Designing a minibinder against a MarR family regulator from Actinoplanes

A tyrosine on one of the target's helices marked this site, which ran from there across strands bearing arginine and aspartate to two loop prolines. The target was a DNA-binding MarR family transcriptional regulator from Actinoplanes, and the binder had 79 residues. All structures and binding effects here were computed and would need confirming by experiment.

Target sequence: MSSGANPLALEKQVGYALSLASRAVVAVYRPLLTAVGLTHAQYLVMLALWQHGPMSVRRLGRLLQHDSGTLSPLLQRLEALGFVRRDRDPADQRGVTVTVTAEGYVLRSRVESIPSAVQDRLGMPVEEIEHLHAVLGDVVAVARSAASEETPR

Starting binder: QILKLVKKVQKYGDTKDDEEFVKVYEKVFENLDSLSPDEAIYLLALLIHYLSKAKGTEEGKKFIAKAKKKKKEYEKLQQ

Backbone model:
């Protein structure tokens, strides 16, 4: 009888592997981002705003998967650093819109090398990074669909 | 170059001076060819934001539509 497999083995749990990978990759970003005065969470906020332009706090939270308790302190700090400003959303009187300042736009050029620097430190070929990104995208889509199918018990 | 335009859009976008903002709008369009596509996309998104904050006049809606169309043209260049 085969009994070598343990379905509860920690190292075989996909959720654990994802948590480790996330923390490990963020640790690679940290020294590079500290050099420009950003945390990784702040960096992601700036990436979203540089790509899409002004957007509501609600949309930013959905995009980055942050609740308001996480996102508000990030935005407050970025505003204090002079990189963003918060205005009442013209499309939603109850909402707040986040806009990048001129100083925040200048910051964009200071981080342009970070993705390639992270790739170099990881030592992974670009093809493997692209494949990983695609697989993770599929995982997110499937997991979101499964999580939205709540069944009362 | 882009910094000066960003500052102008933000300064005059906050004021409710429609005549001054139209001048800034025209200045942005006059300079689009000197910008990279991603700079132009950002600046146009900023214009659309401040135009959407303004009163919803028919003239304002035309400015928004023109800026959105131009922004899509630049987005295709990045494909």
């Amino acid at each position: 009888m085969s009994s070598g497999a343990n379905p509860l083995a920690l190292e075989k749990q996909v959720g654990y592997a994802l948590s480790l990978a996330s923390r490990a990759v963020v640790a690679v970003y940290r020294p590079l981002l500290t050099a420009v005065g950003l945390t990784h969470a702040q960096y992601l906020v700036m990436l979203a705003l540089w790509q899409h332009g002004p957007m509501s706090v609600r949309r930013l939270g959905r995009l980055l998967q942050h609740d308001s308790g996480t996102l508000s302190p990030l935005l407050q700090r970025l505003e204090a650093l002079g990189f963003v400003r918060r205005d009442r959303d013209p499309a939603d009187q109850r909402g707040v819109t986040v806009t990048v300042t001129a100083e925040g736009y200048v910051l964009r050029s200071r981080v342009e090398s970070i993705p390639s620097a992270v790739q170099d430190r990881l030592g992974m070929p670009v093809e493997e990074i692209e494949h990983l990104h695609a697989v993770l995208g599929d995982v997110v889509a499937v997991a979101r669909s499964a999580a939205s199918e709540e069944t009362p018990r | 170059q882009i910094l000066k335009l960003v500052k102008k859009v933000q300064k005059y976008g906050d004021t409710k001076d429609d005549e001054e903002f139209v001048k800034v709008y025209e200045k942005v369009f006059e300079n689009l060819d000197s910008l990279s596509p991603d700079e132009a996309i950002y600046l146009l998104a900023l214009l659309i934001h401040y135009l959407s904050k303004a009163k919803g006049t028919e003239e304002g809606k035309k400015f928004i539509a023109k800026a959105k169309k131009k922004k899509k043209e630049y987005e295709k260049l990045q494909q």

The binder used its first and third helices. On helix 1, I2, L3, K7 and Q10 lay along the target's V100 to V106, and D14 paired with target R85. On helix 3, D38, Y42, L46, H49 and K53 stretched from target R108 to P90. Each round edited the template, the best design so far.

Round 1. With Q10A and Y42L, the modelled interface deteriorated sharply. Binder Q10 had hydrogen-bonded to the backbone of target V100, while Y42 had rested against target G53, V100 and Y105. No reliable pose remained. Losing either the polar group or the broad ring could have been responsible.

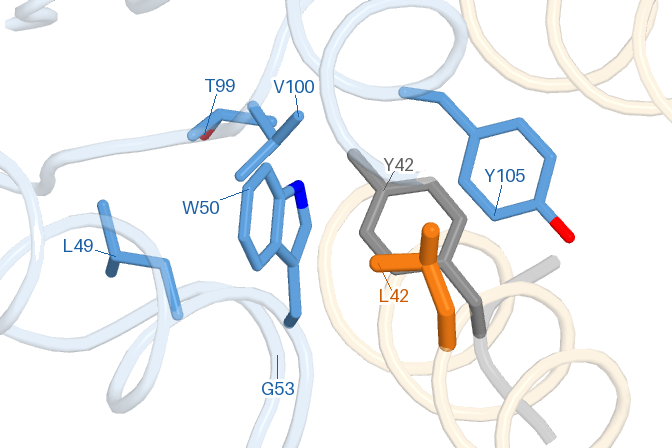
Y42L near target G53, V100 and Y105, with the old side chain gray, the new one orange and target residues blue. Each close-up shows one of several predicted models, with close polar atoms joined by dashes; the discussion ignores those that don't recur across predictions.

Round 2. A45S left the prediction about level. This helix 3 alanine had grazed target H52, G53 and P54, and serine grazed only P54. Small gains and losses of contact elsewhere apparently balanced, and the edit was not kept.

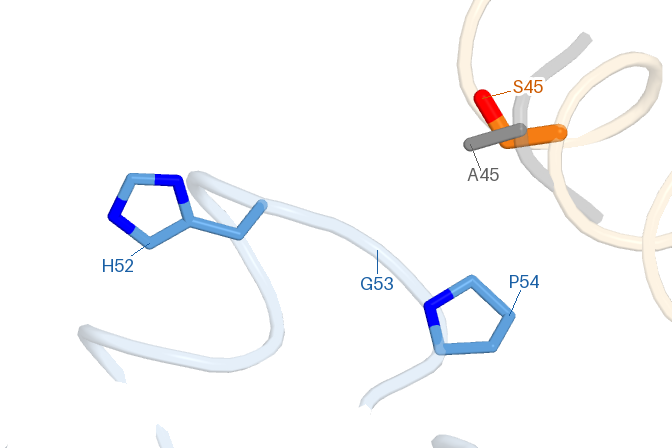
A45S beside target H52, G53 and P54.

Round 3. Q10F with L46K was strongly disfavored by the calculation, and no dependable pose emerged. Phenylalanine could not repeat glutamine's hydrogen bond to the target backbone, and lysine put a charge where leucine had met target P54. Either might have been costly.

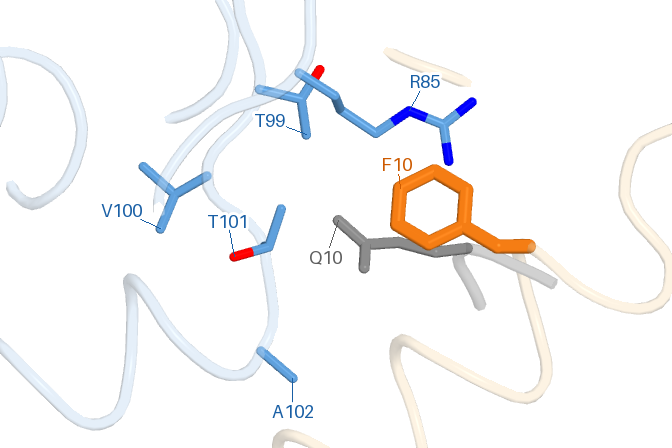
Q10F laid onto the earlier design's pose, near target R85, V100 and T101.

Round 4. D38R and K53M came out roughly even with the template in the prediction. Both removed salt bridges: R38 now lay against the like-charged target R108, and M53 against target D87 and P90. The bridges seemed dispensable, though new hydrogen bonds from binder H49 and Y50 may have compensated, as may removing lysine's charge near target R85.

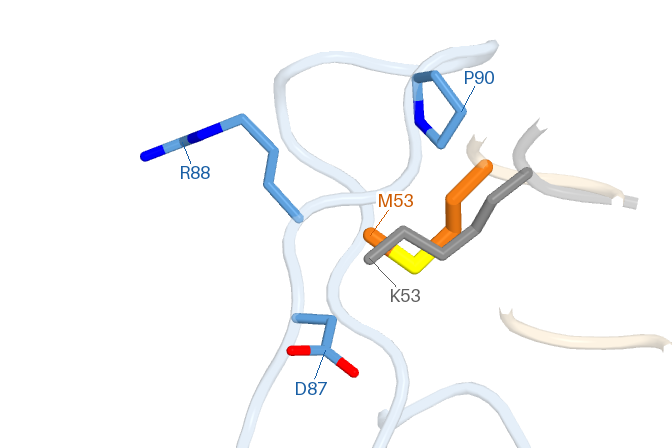
K53M near target D87, R88 and P90.

Round 5. The variant carrying A45W and S52I was predicted to bind more weakly. Both original side chains were small and only skimmed the target, A45 around G53 and S52 at P90. The added bulk may not have fitted, but the pose was too uncertain to show where.

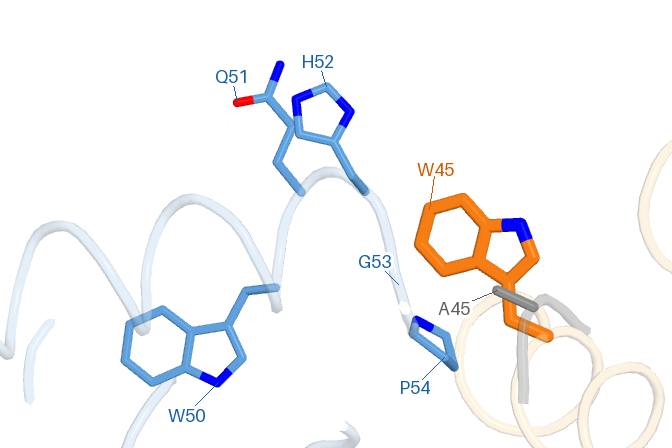
A45W beside target H52, G53 and P54.

Round 6. L46Y alone came out behind in the prediction. Leucine had sat against target P54, and with tyrosine the binder had no trustworthy placement. A rigid ring probably suited this spot less well than an aliphatic chain.

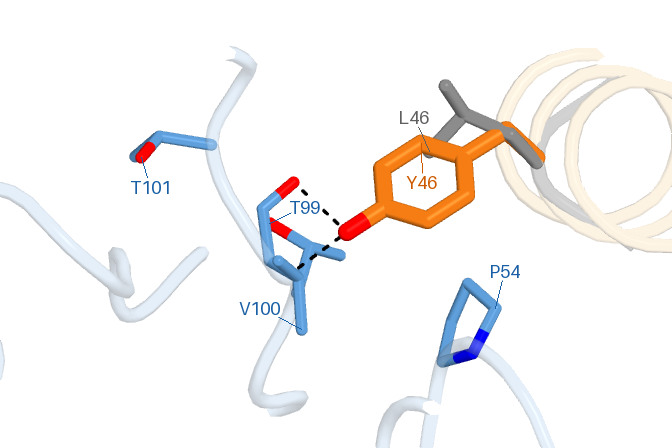
L46Y near target P54, T99 and V100.

Round 7. After E39R, Y42S and K53G, the modelled interface deteriorated. Binder E39 had only brushed target Y105, but the other edits removed the ring lying on it and the salt bridge to target D87. Glycine also tends to destabilize helices. No clear pose survived to separate these effects.

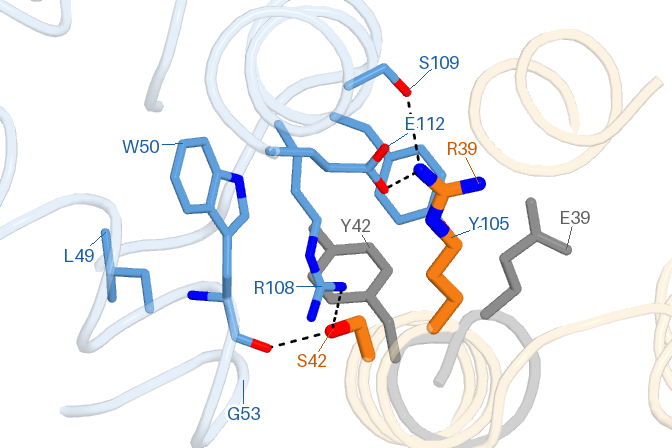
Y42S and E39R near target W50, Y105 and R108.

Round 8. L46M with K53Y made little difference to the calculation. Methionine, flexible and nonpolar, preserved the contact with target P54. Tyrosine made no lasting contact, again suggesting that the lysine's salt bridge mattered little. The template stayed unchanged.

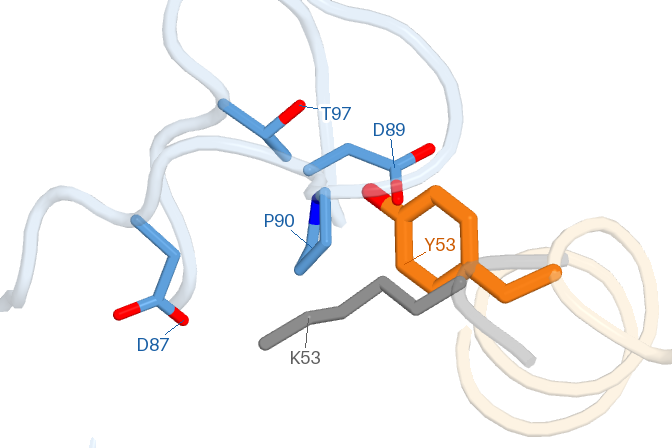
K53Y near target D87, D89 and P90.

Round 9. V6E was predicted to bind far more weakly. The helix 1 valine had made only glancing contact with target A102, yet replacing it left no credible pose. Glutamate may have placed a charge in a nonpolar space, where shedding its water would be expensive.

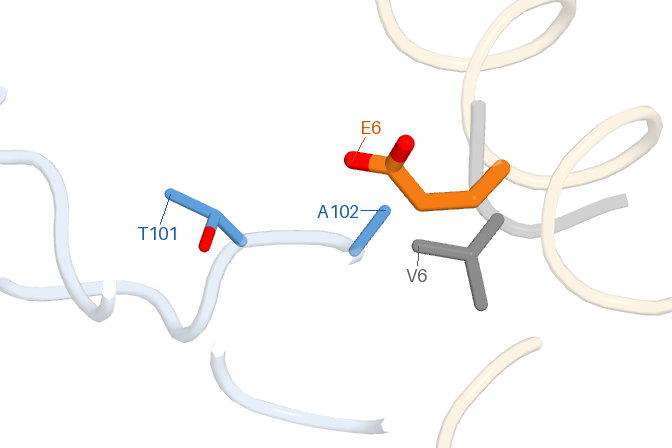
V6E beside target T101 and A102.

Round 10. Together, D14Q, D38E and L46F fell far behind in the prediction, with no settled pose. They removed the charge paired with target R85, lengthened the side chain paired with target R108, and set a ring by target P54. The last echoed L46Y, although its share of the loss was unknown.

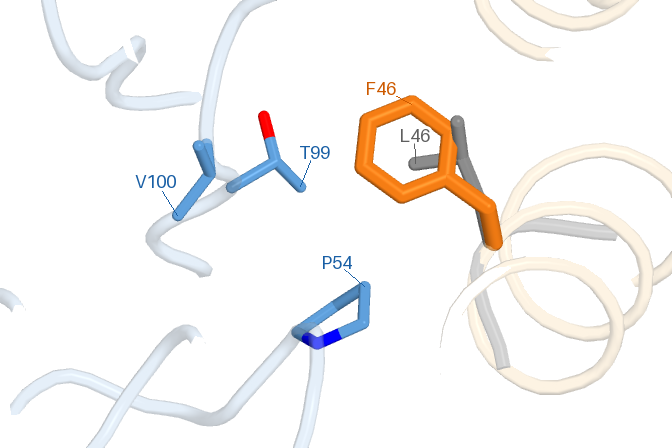
L46F near target P54, T99 and V100.

Round 11. The calculation disfavored Q10L, D38Q and H49L in combination. Leucines replaced the hydrogen-bond donor facing target V100 and the ring on target P54 and T97, while glutamine neutralized the partner of target R108. The binder's placement became uncertain, and no single edit could be blamed.

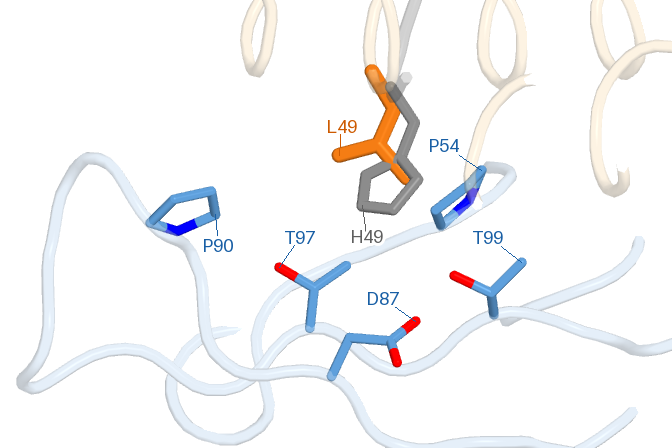
H49L near target P54, D87 and T97.

Round 12. H49F left predicted binding essentially unchanged. Phenylalanine kept histidine's contacts with target P54 and T97 and added D87 and T99. Touching more residues was not sufficient, and the edit was dropped.

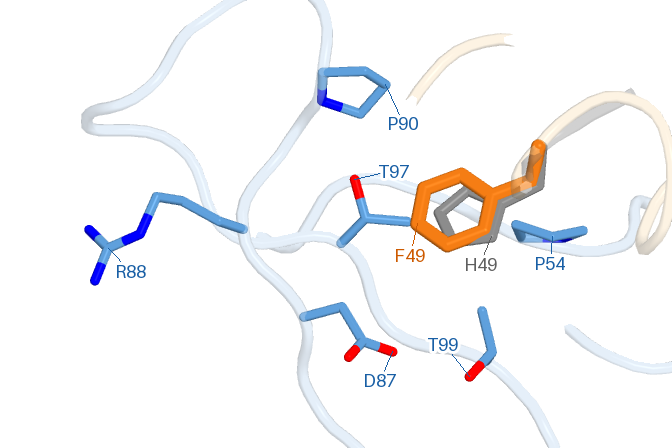
H49F among target P54, D87, T97 and T99.

Round 13. With H49Y, the modelled interface improved. Tyrosine covered target P54, T97 and T99, extending histidine's reach onto another strand residue. Since phenylalanine had brought no gain, the hydroxyl probably mattered, perhaps by offering a polar partner to nearby target D87. This design became the template.

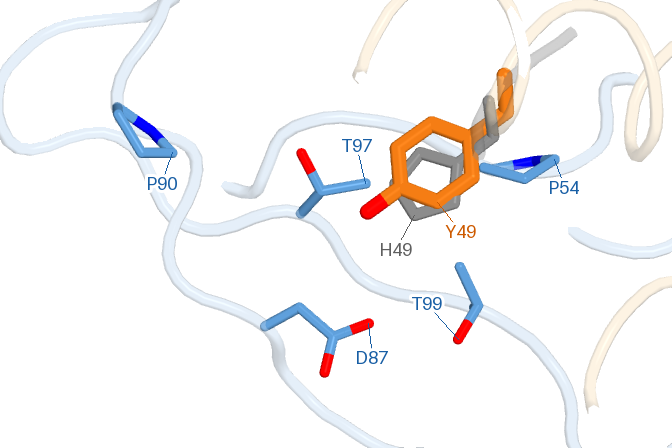
H49Y among target P54, D87, T97 and T99.

Round 14. V6I and Q10H were predicted to bind more tightly as a pair. Valine had lacked a steady contact in this template, whereas the larger isoleucine reached target A102 and Y105. Histidine retained glutamine's hydrogen bond to the backbone of target V100, and also leaned on and hydrogen-bonded to target R85. Binder L46 meanwhile traded target P54 for T99. Either edit could have driven the gain, and both were carried forward.

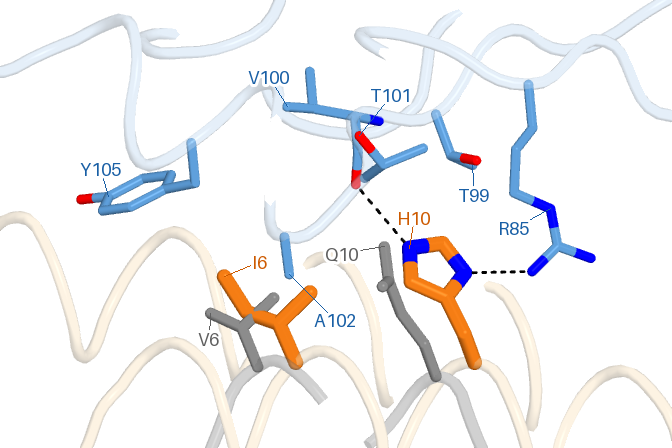
Q10H and V6I near target R85, V100, A102 and Y105.

Round 15. Y42V, Y50Q and K53D made the modelled interface deteriorate severely, leaving no convincing pose. Binder Y42 had touched target G53, V100 and Y105 and hydrogen-bonded to the V100 backbone. Binder Y50 had only grazed the target's strands, and K53 no longer held a steady contact. The lost ring at 42 was a plausible cause, though aspartate might also have repelled target D87.

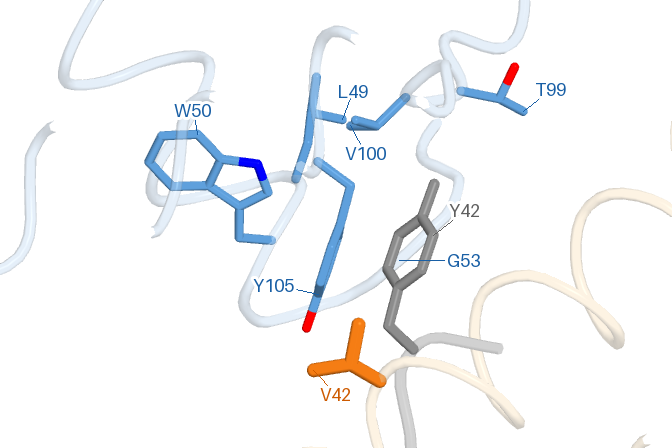
Y42V laid onto the earlier design's pose, near target G53, V100 and Y105.

Round 16. K53P came out behind in the prediction. Proline gained a contact with target P90 that lysine had lacked in this template, but binder Y49 lost a hydrogen bond to target D87. Proline, which cannot donate a backbone hydrogen bond, may have distorted helix 3.

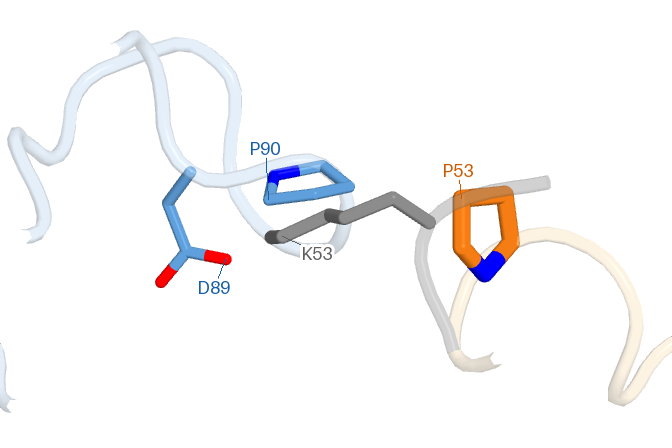
K53P beside target D89 and P90.

Round 17. The calculation favored L3A, Y42F and A45S together. Phenylalanine gave up tyrosine's backbone hydrogen bond and its contact with target G53, but stayed on V100 and Y105 and reached target W50. A3 only brushed target A102 and V106, where leucine had made firm contact, and binder K7 gained a salt bridge to target E103. S45 skimmed target G53 and P54 as alanine had. No edit could be credited alone, and all were kept.

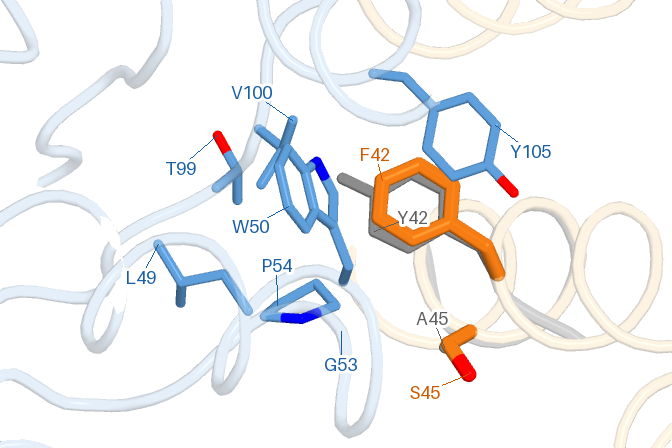
Y42F and A45S near target W50, P54, V100 and Y105.

That design was the best overall. It carried L3A, V6I, Q10H, Y42F, A45S and H49Y, had a confidently modelled interface, and came out far ahead of the start in the prediction.

Final binder: QIAKLIKKVHKYGDTKDDEEFVKVYEKVFENLDSLSPDEAIFLLSLLIYYLSKAKGTEEGKKFIAKAKKKKKEYEKLQQ

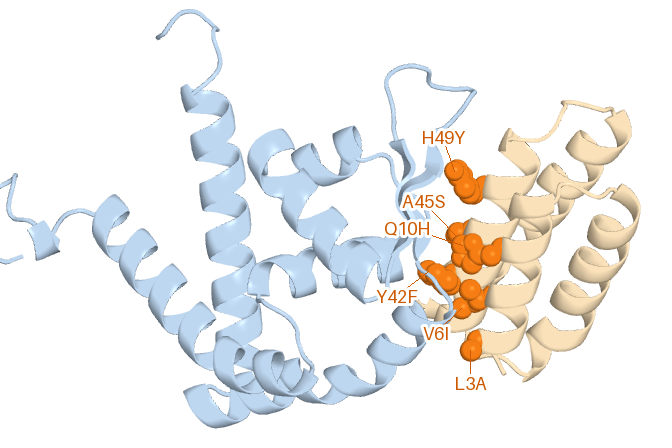
The final complex, with the target pale blue, the binder pale orange and side chains differing from the start as orange spheres.

The predictions favored nonpolar cover around target Y105, A102 and V100, supplied by binder I2, I6 and an aromatic ring at 42. At binder position 10 they favored a hydrogen-bond donor for the V100 backbone, with histidine also engaging target R85. Tyrosine was preferred at 49, over target P54, T97 and T99, and leucine or methionine suited 46. Salt bridges from binder K7, D14 and D38 completed the interface, although the one at 38 appeared expendable.

The clearest things to avoid, by the calculation, were glutamate at 6, tyrosine at 46 and proline at 53, each disfavored on its own. Nonpolar residues at 10, nonaromatic residues at 42 and bulk at 45 appeared only in disfavored combinations, so the case against them was less direct.